# A minibinder against an Aquimarina HTH domain-containing protein

The target was an HTH domain-containing protein from Aquimarina.

Target sequence: MNAALKQIRLIKRIDRLIRLKATGSPIEFASKLDISKATLHRTILAMKELDAPIIFDIKSNSYLYLNEVIFKFGFHANTSSDYNLDTKPRYKRKKIKKNIPVPKNETGMF

Starting binder: SPIALRRFAAHLEKMAARVRRLGNPDIQRRYRELKARVARHRAGRPSAEEIRRTRQELVALSNEVWPPKQ

Predicted starting complex, target first:
């Protein structure tokens, strides 16, 4: 497996454990990943260069994300290519519950 | 993002006692500036780039206040 793909897969494993608040100390985290502490530190630095807001929380003894982030890698079908071009993450302010079509059942006259 | 700014503010509150105990004037100055900046962001309409820069500085300060050891 080439080195770039190994690095990306390592980042995905790190992301998952940080998200679960399940990393432990740097030594424990490197052990869980079966890598050296040096490799862990380099990889975390690379993730920070990609804007991952990684902090260490002494109380939970884990790396955490300061704010919610998503790491996605791969080629994705372009389902939004019809020119609403805001591909940045944004809140879906809409819950499915606006326009409540549900109430038709029992008393629905329409 | 209001949610991110709320998380920044909460993290700054967690840091307050540690920043005080360290007694480092440079850390205290950066802490005060970040706290004021986050408050301004929450009261105004910061750009995404402004939020990103504030996040990066808060992460850097947090790692100095609580360095991941070993």
């Amino acid at each position: 497996m080439n080195a770039a793909l190994k690095q990306i897969r390592l980042i995905k494993r790190i992301d998952r454990l940080i998200r679960l608040k399940a990393t432990g100390s740097p030594i424990e985290f490197a052990s869980k990943l079966d890598i050296s502490k040096a490799t862990l530190h380099r990889t975390i630095l690379a993730m920070k260069e990609l804007d991952a807001p990684i902090i260490f929380d002494i109380k939970s003894n884990s790396y955490l994300y300061l704010n919610e982030v998503i790491f996605k890698f791969g080629f994705h079908a372009n389902t939004s290519s019809d020119y609403n071009l805001d591909t940045k993450p944004r809140y879906k302010r809409k819950k499915i519950k606006k326009n409540i079509p549900v109430p038709k059942n029992e008393t629905g006259m329409f | 993002s209001p949610i991110a700014l709320r998380r920044f503010a909460a993290h700054l509150e967690k840091m307050a006692a540690r920043v005080r105990r360290l007694g480092n004037p440079d850390i205290q100055r950066r802490y005060r500036e970040l706290k004021a900046r986050v408050a301004r962001h929450r009261a105004g309409r910061p750009s995404a780039e402004e939020i990103r820069r504030t996040r990066q500085e808060l992460v850097a300060l947090s790692n100095e206040v609580w360095p991941p050891k070993q």

All structures and binding effects here were predicted, and none were measured.

## The third helix and the tail

Round 1 changed the binder's valine 59 to aspartate and proline 68 to methionine. Predicted recognition of the target was poorer than in the starting design. Val59, on the third helix, had rested against target Pro53 and Ile55, and Pro68, in the tail loop, against target Pro26, Phe56 and Tyr63. The variant could not be placed reliably. A charge on a nonpolar patch may have hurt, as may the loss of proline's rigid ring.

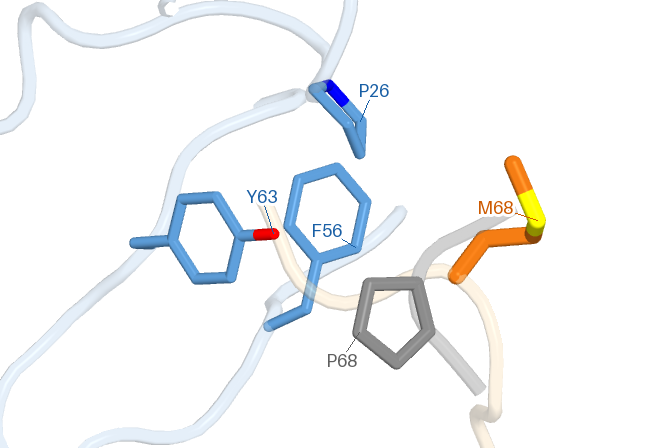
Proline 68 to methionine, overlaid on the earlier pose, with the old side chain gray, the new one orange, and target Pro26, Phe56 and Tyr63 blue. Throughout, dashed lines are the polar contacts of just the one model drawn; the text follows the consensus of the predictions, so the two can differ.

Round 2 took serine 1 to methionine and leucine 58 to tryptophan. Modelled engagement with the target likely faded. Ser1 had made no lasting contact, whereas Leu58 had leaned on target Leu66. That made the bulky tryptophan the likelier cause, though no trustworthy pose emerged to show it.

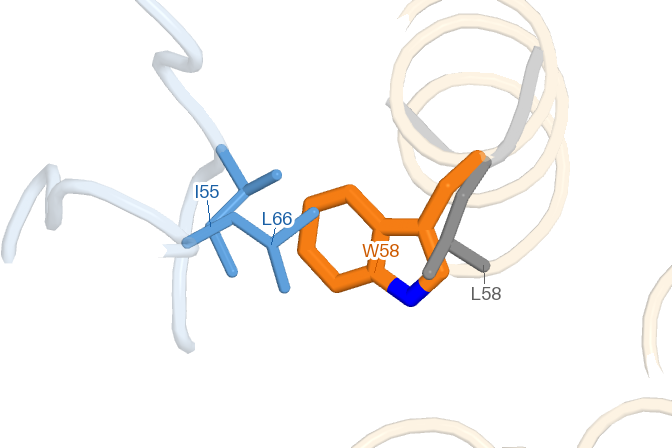
Leucine 58 to tryptophan, overlaid on the earlier pose beside target Ile55 and Leu66.

Round 3 changed only tryptophan 66 to aspartate. Predicted binding was about flat, so the starting design remained the current lead. Both side chains lay against target Ile58, suggesting that the large aromatic ring added little at this tail position.

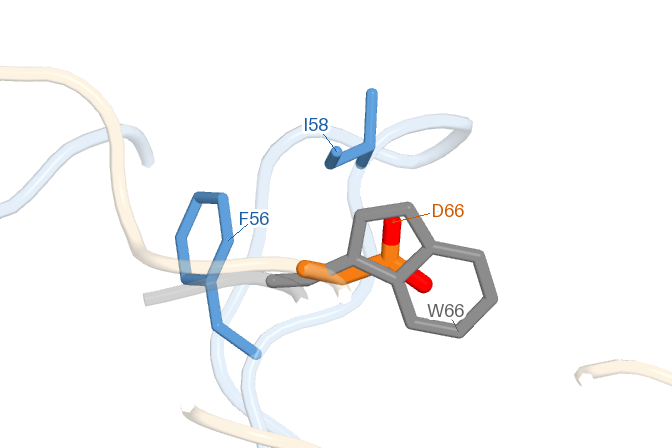
Tryptophan 66 to aspartate, near target Phe56 and Ile58.

Round 4 paired arginine 55 to isoleucine with glutamine 70 to serine. Computed recognition was poorer than in the current lead. Arg55, on the third helix, had lain along target Pro53, while the terminal Gln70 only grazed target Pro26, Ile27 and Lys37. The new arrangement was uncertain, but losing arginine's reach and charge was a plausible cost.

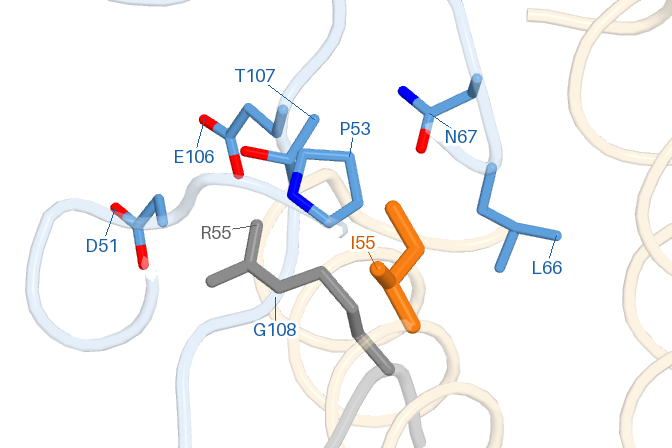
Arginine 55 to isoleucine, with target residues including Asp51, Pro53, Leu66 and Asn67.

In round 5, leucine 58 went to phenylalanine and proline 68 to arginine. Predicted engagement likely weakened. The binder had no dependable placement, so Leu58's contact with target Leu66 and Pro68's with target Pro26, Phe56 and Tyr63 had no clear replacements. A flexible, charged arginine probably suited those rings less well than proline, although phenylalanine could also have contributed.

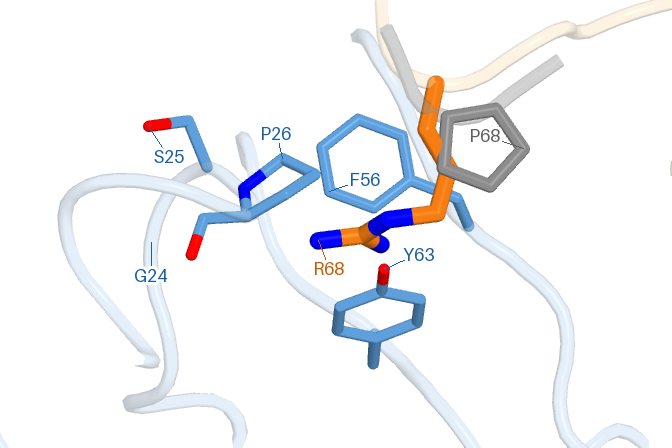
Proline 68 to arginine, superimposed on the earlier pose near target Pro26, Phe56 and Tyr63.

Round 6 made a single mutation, valine 59 to phenylalanine. Expected binding was down against the current lead. Valine had fitted against target Pro53 and Ile55, and with phenylalanine no convincing complex formed. Both are hydrophobic, so size and shape apparently mattered here too.

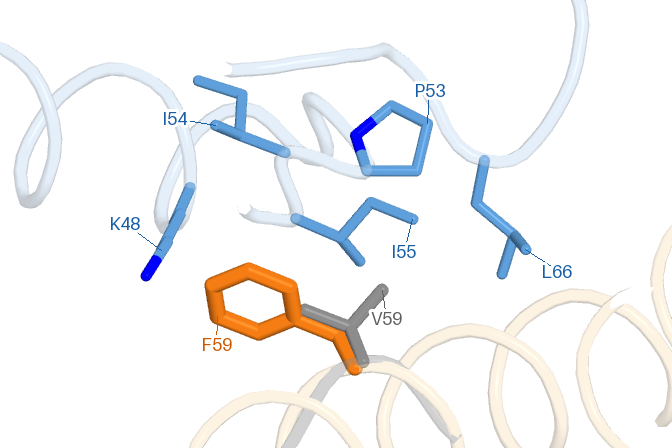
Valine 59 to phenylalanine, overlaid on the earlier pose near target Lys48, Pro53 and Ile55.

Round 7 changed glutamine 56 to arginine and tryptophan 66 to asparagine. Predicted recognition improved, and both mutations entered the current lead. Gln56's hydrogen bond to target Asp51 became a salt bridge, and the binder's neighbouring Arg55 gained a hydrogen bond to that aspartate's backbone. Asn66 kept the contact with target Ile58. Pairing opposite charges seemed the likeliest benefit, but neither mutation was tested alone.

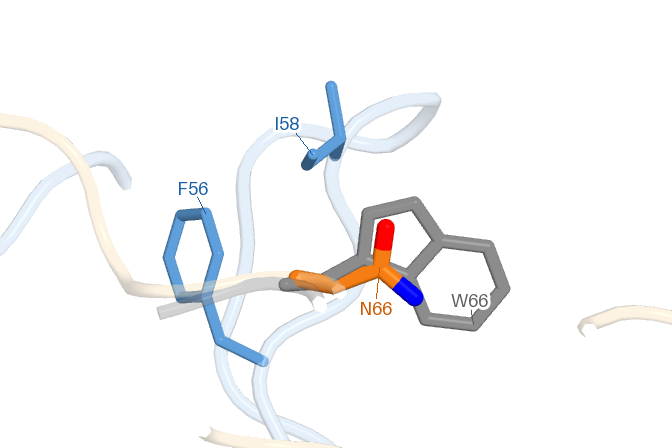
Tryptophan 66 to asparagine, beside target Phe56 and Ile58.

Round 8 combined arginine 55 to threonine with valine 59 to phenylalanine. Modelled engagement likely faded sharply. In the current lead, Arg55 made a salt bridge and a backbone hydrogen bond with target Asp51, lay on target Pro53 and hydrogen-bonded to target Asn67. A short threonine could hardly span those partners. Still, the variant's pose was unresolved, and Phe59 had already been unfavorable by itself.

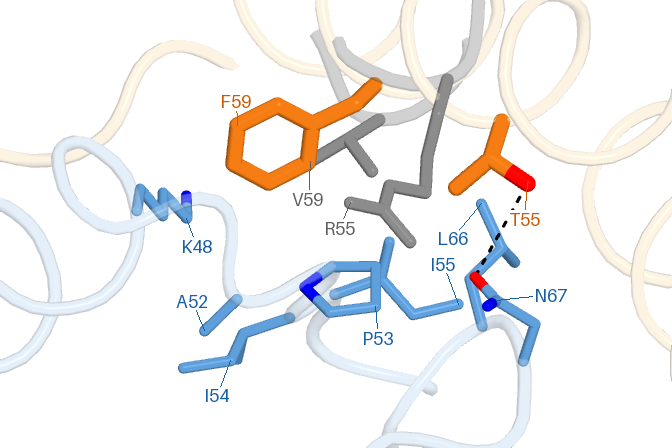
Arginine 55 to threonine and valine 59 to phenylalanine, with target residues including Pro53, Ile55 and Asn67.

## The first and third helices

Round 9 changed phenylalanine 8 to isoleucine, on the first helix. Predicted binding was far down against the current lead. Phe8 had covered target Leu66 and Asn67, and without it the binder found no reliable position. The broad, flat ring probably supplied packing that a smaller, branched side chain could not.

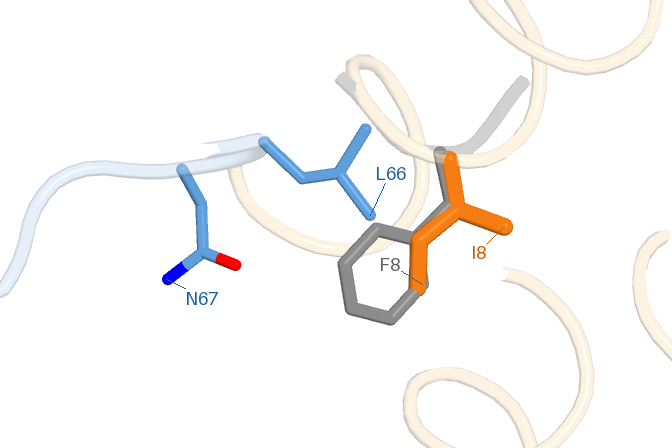
Phenylalanine 8 to isoleucine, beside target Leu66 and Asn67.

Round 10 took arginine 55 to lysine and leucine 58 to phenylalanine. Computed recognition was much poorer, and the new contacts could not be assigned. Lysine kept the charge but lacked the forked guanidinium group that presumably let Arg55 link target Asp51 and Asn67. Phenylalanine may also have crowded target Leu66, where leucine had fitted.

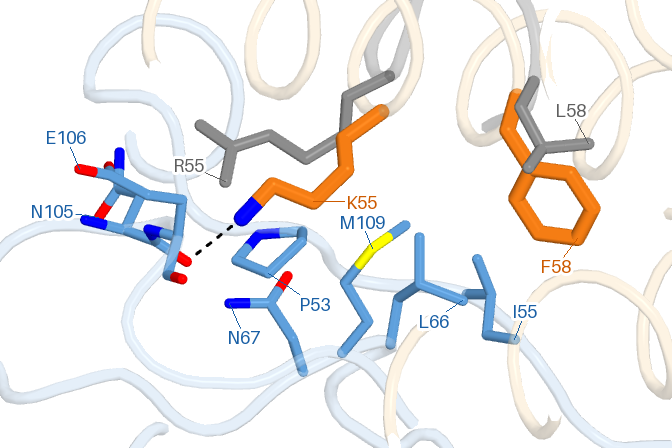
Arginine 55 to lysine and leucine 58 to phenylalanine, with target residues including Pro53, Leu66 and Asn67.

Round 11 changed arginine 7 to histidine and arginine 52 to histidine. Predicted engagement likely fell steeply. Arg7, on the first helix, had only brushed target Leu66 and Asn67, and Arg52, on the third, had rested on target Asp51. The variant had no credible pose. Less positive charge near that aspartate may have mattered, but these modest contacts did not explain so large a loss.

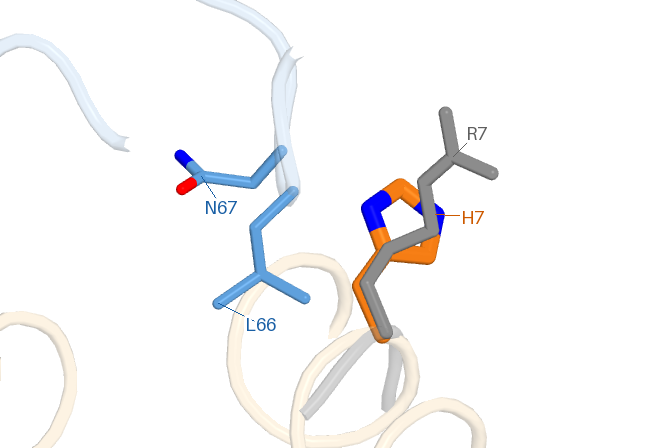
Arginine 7 to histidine, overlaid on the earlier pose near target Leu66 and Asn67.

## The tail loop and the helical face

Round 12 paired arginine 55 to histidine with lysine 69 to threonine. Expected binding dropped far below that of the current lead, and the binder's placement was unclear. Lys69 had merely skimmed target Ser25, Pro26 and Phe56. Suspicion therefore fell on histidine, probably too short and too rarely charged to maintain Arg55's links to target Asp51 and Asn67.

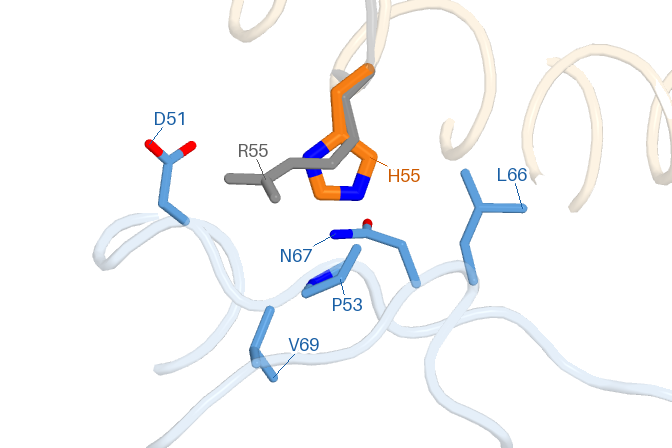
Arginine 55 to histidine, superimposed on the earlier pose near target Asp51, Pro53 and Asn67.

Round 13 changed only lysine 69 to proline. Predicted recognition improved greatly, and this variant became the current lead. Where lysine had made glancing contact, Pro69 settled against target Ser25, Pro26 and Phe56. Proline offers a compact nonpolar surface and restricts the backbone, so it may have both improved packing and steadied the tail beside the binder's Pro68.

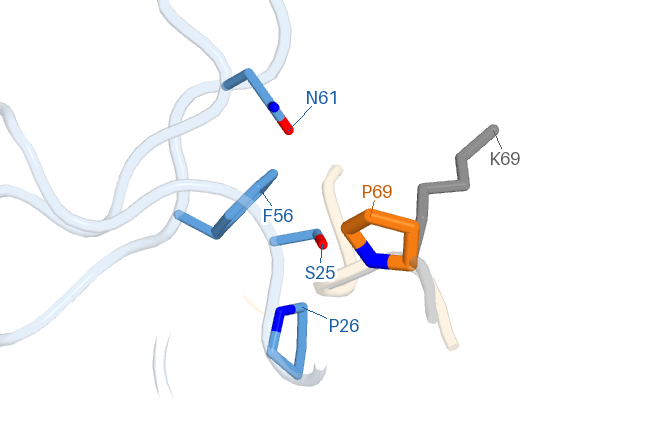
Lysine 69 to proline, with target Ser25, Pro26, Phe56 and Asn61.

Round 14 took histidine 11 to leucine and leucine 58 to tyrosine. Modelled engagement likely weakened a great deal. His11, on the first helix, had met target Ile55 and Leu66, sharing the latter with the binder's Leu58. No reliable complex emerged. Every variant with an aromatic residue at 58 had lost ground, which suggested crowding, but each carried a second mutation, here the loss of histidine's ring.

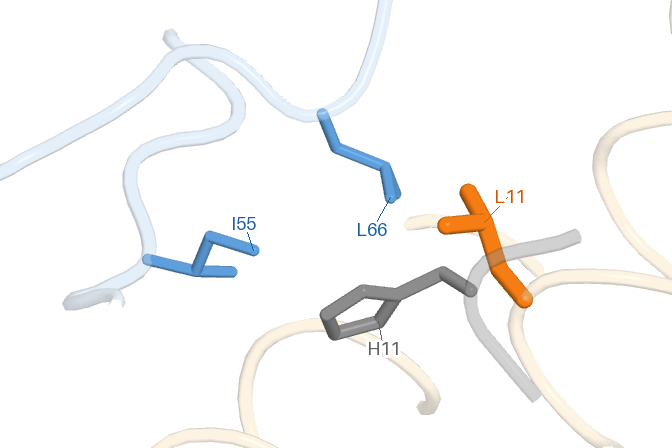
Histidine 11 to leucine, beside target Ile55 and Leu66.

Round 15 changed asparagine 63 to alanine and asparagine 66 to aspartate. Predicted binding was up, and both mutations joined the current lead. Asn63 had lightly touched target Lys48, Ile54, Ile55 and Phe56, while Ala63 made no persistent contact. Asp66 left target Ile58 and only grazed target Phe56, and the binder's Val59 traded target Ile55 for Lys48. These contacts did not explain the gain, though alanine's preference for helices may have helped.

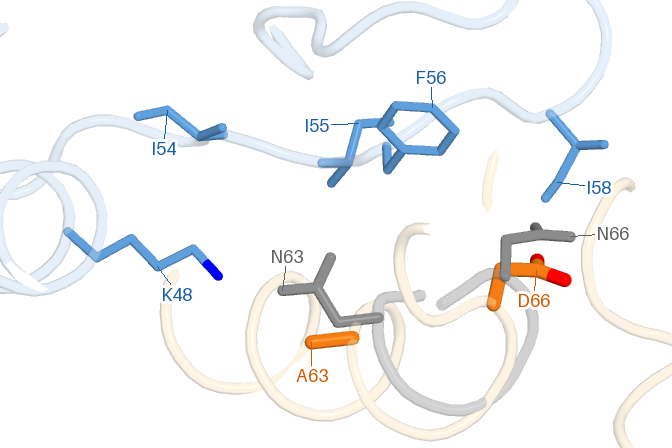
Asparagine 63 to alanine and asparagine 66 to aspartate, with target Lys48, Ile54, Ile55, Phe56 and Ile58.

Round 16 combined lysine 14 to tyrosine with glutamine 70 to tryptophan. Computed recognition was poorer than in the current lead. On the first helix, Lys14's salt bridge to target Asp57 gave way to a hydrogen bond from tyrosine. Gln70 had hardly engaged the target, whereas Trp70 pressed against target Pro26, Lys37, Leu40 and His41. The added packing perhaps failed to repay the lost charge pair.

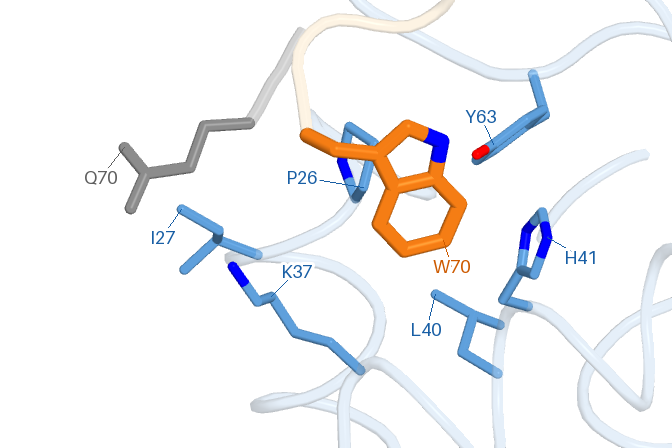
Glutamine 70 to tryptophan, with target residues including Pro26, Lys37, Leu40 and His41.

Round 17 changed arginine 56 to histidine and proline 68 to tryptophan. Predicted engagement likely faded sharply. Arg56's salt bridge to target Asp51 vanished, and His56 found no steady partner. Trp68 kept target Pro26 and Phe56 but exchanged Tyr63 for Ser25. The binder's Pro69 also lost target Pro26, and its distant Ala4 and Phe8 lost target Asn67, suggesting that the whole binder had shifted.

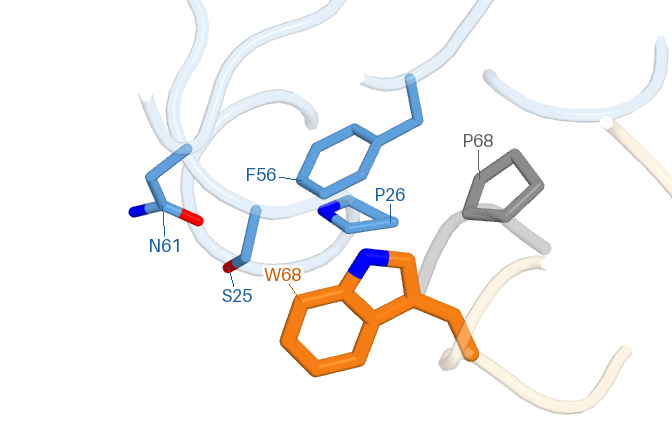
Proline 68 to tryptophan, with the old binder overlaid on the new pose near target Ser25, Pro26, Phe56 and Asn61.

## The whole interface

The best design came from round 15, with predicted binding far better than at the start. It carried glutamine 56 to arginine, asparagine 63 to alanine, tryptophan 66 to aspartate by way of asparagine, and lysine 69 to proline. Its interface was modelled with confidence.

Final binder: SPIALRRFAAHLEKMAARVRRLGNPDIQRRYRELKARVARHRAGRPSAEEIRRTRRELVALSAEVDPPPQ

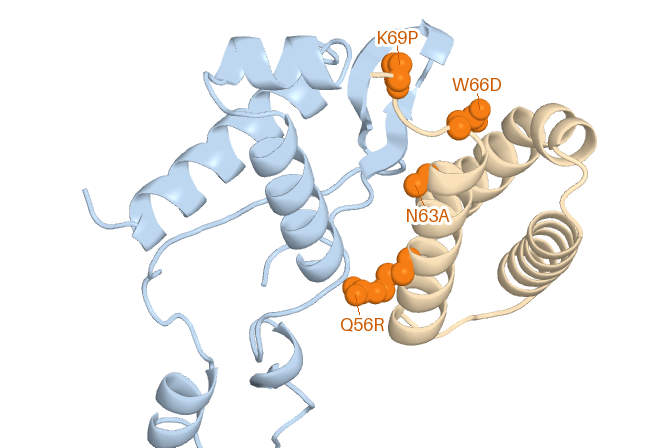
The final complex, with the target pale blue, the binder pale orange, and side chains that differ from the start as orange spheres.

So what did this target want? At its acidic residues, the predictions favored long, positive side chains: Arg56 paired with target Asp51, Arg55 linking that residue's backbone to target Asn67, and Lys14 paired with target Asp57. On its nonpolar surface they favored a close fit, with Phe8, His11 and Leu58 around target Leu66 and a small Val59 on target Pro53. In the tail they favored compact, rigid prolines at 68 and 69 against target Pro26 and Phe56, while position 66 needed no aromatic ring.

The predictions argued most directly against isoleucine at binder position 8 and phenylalanine at 59. Paired mutations also cautioned against aromatic residues at 58, a negative charge at 59, replacing Arg55 or Pro68, and turning both Arg7 and Arg52 into histidine.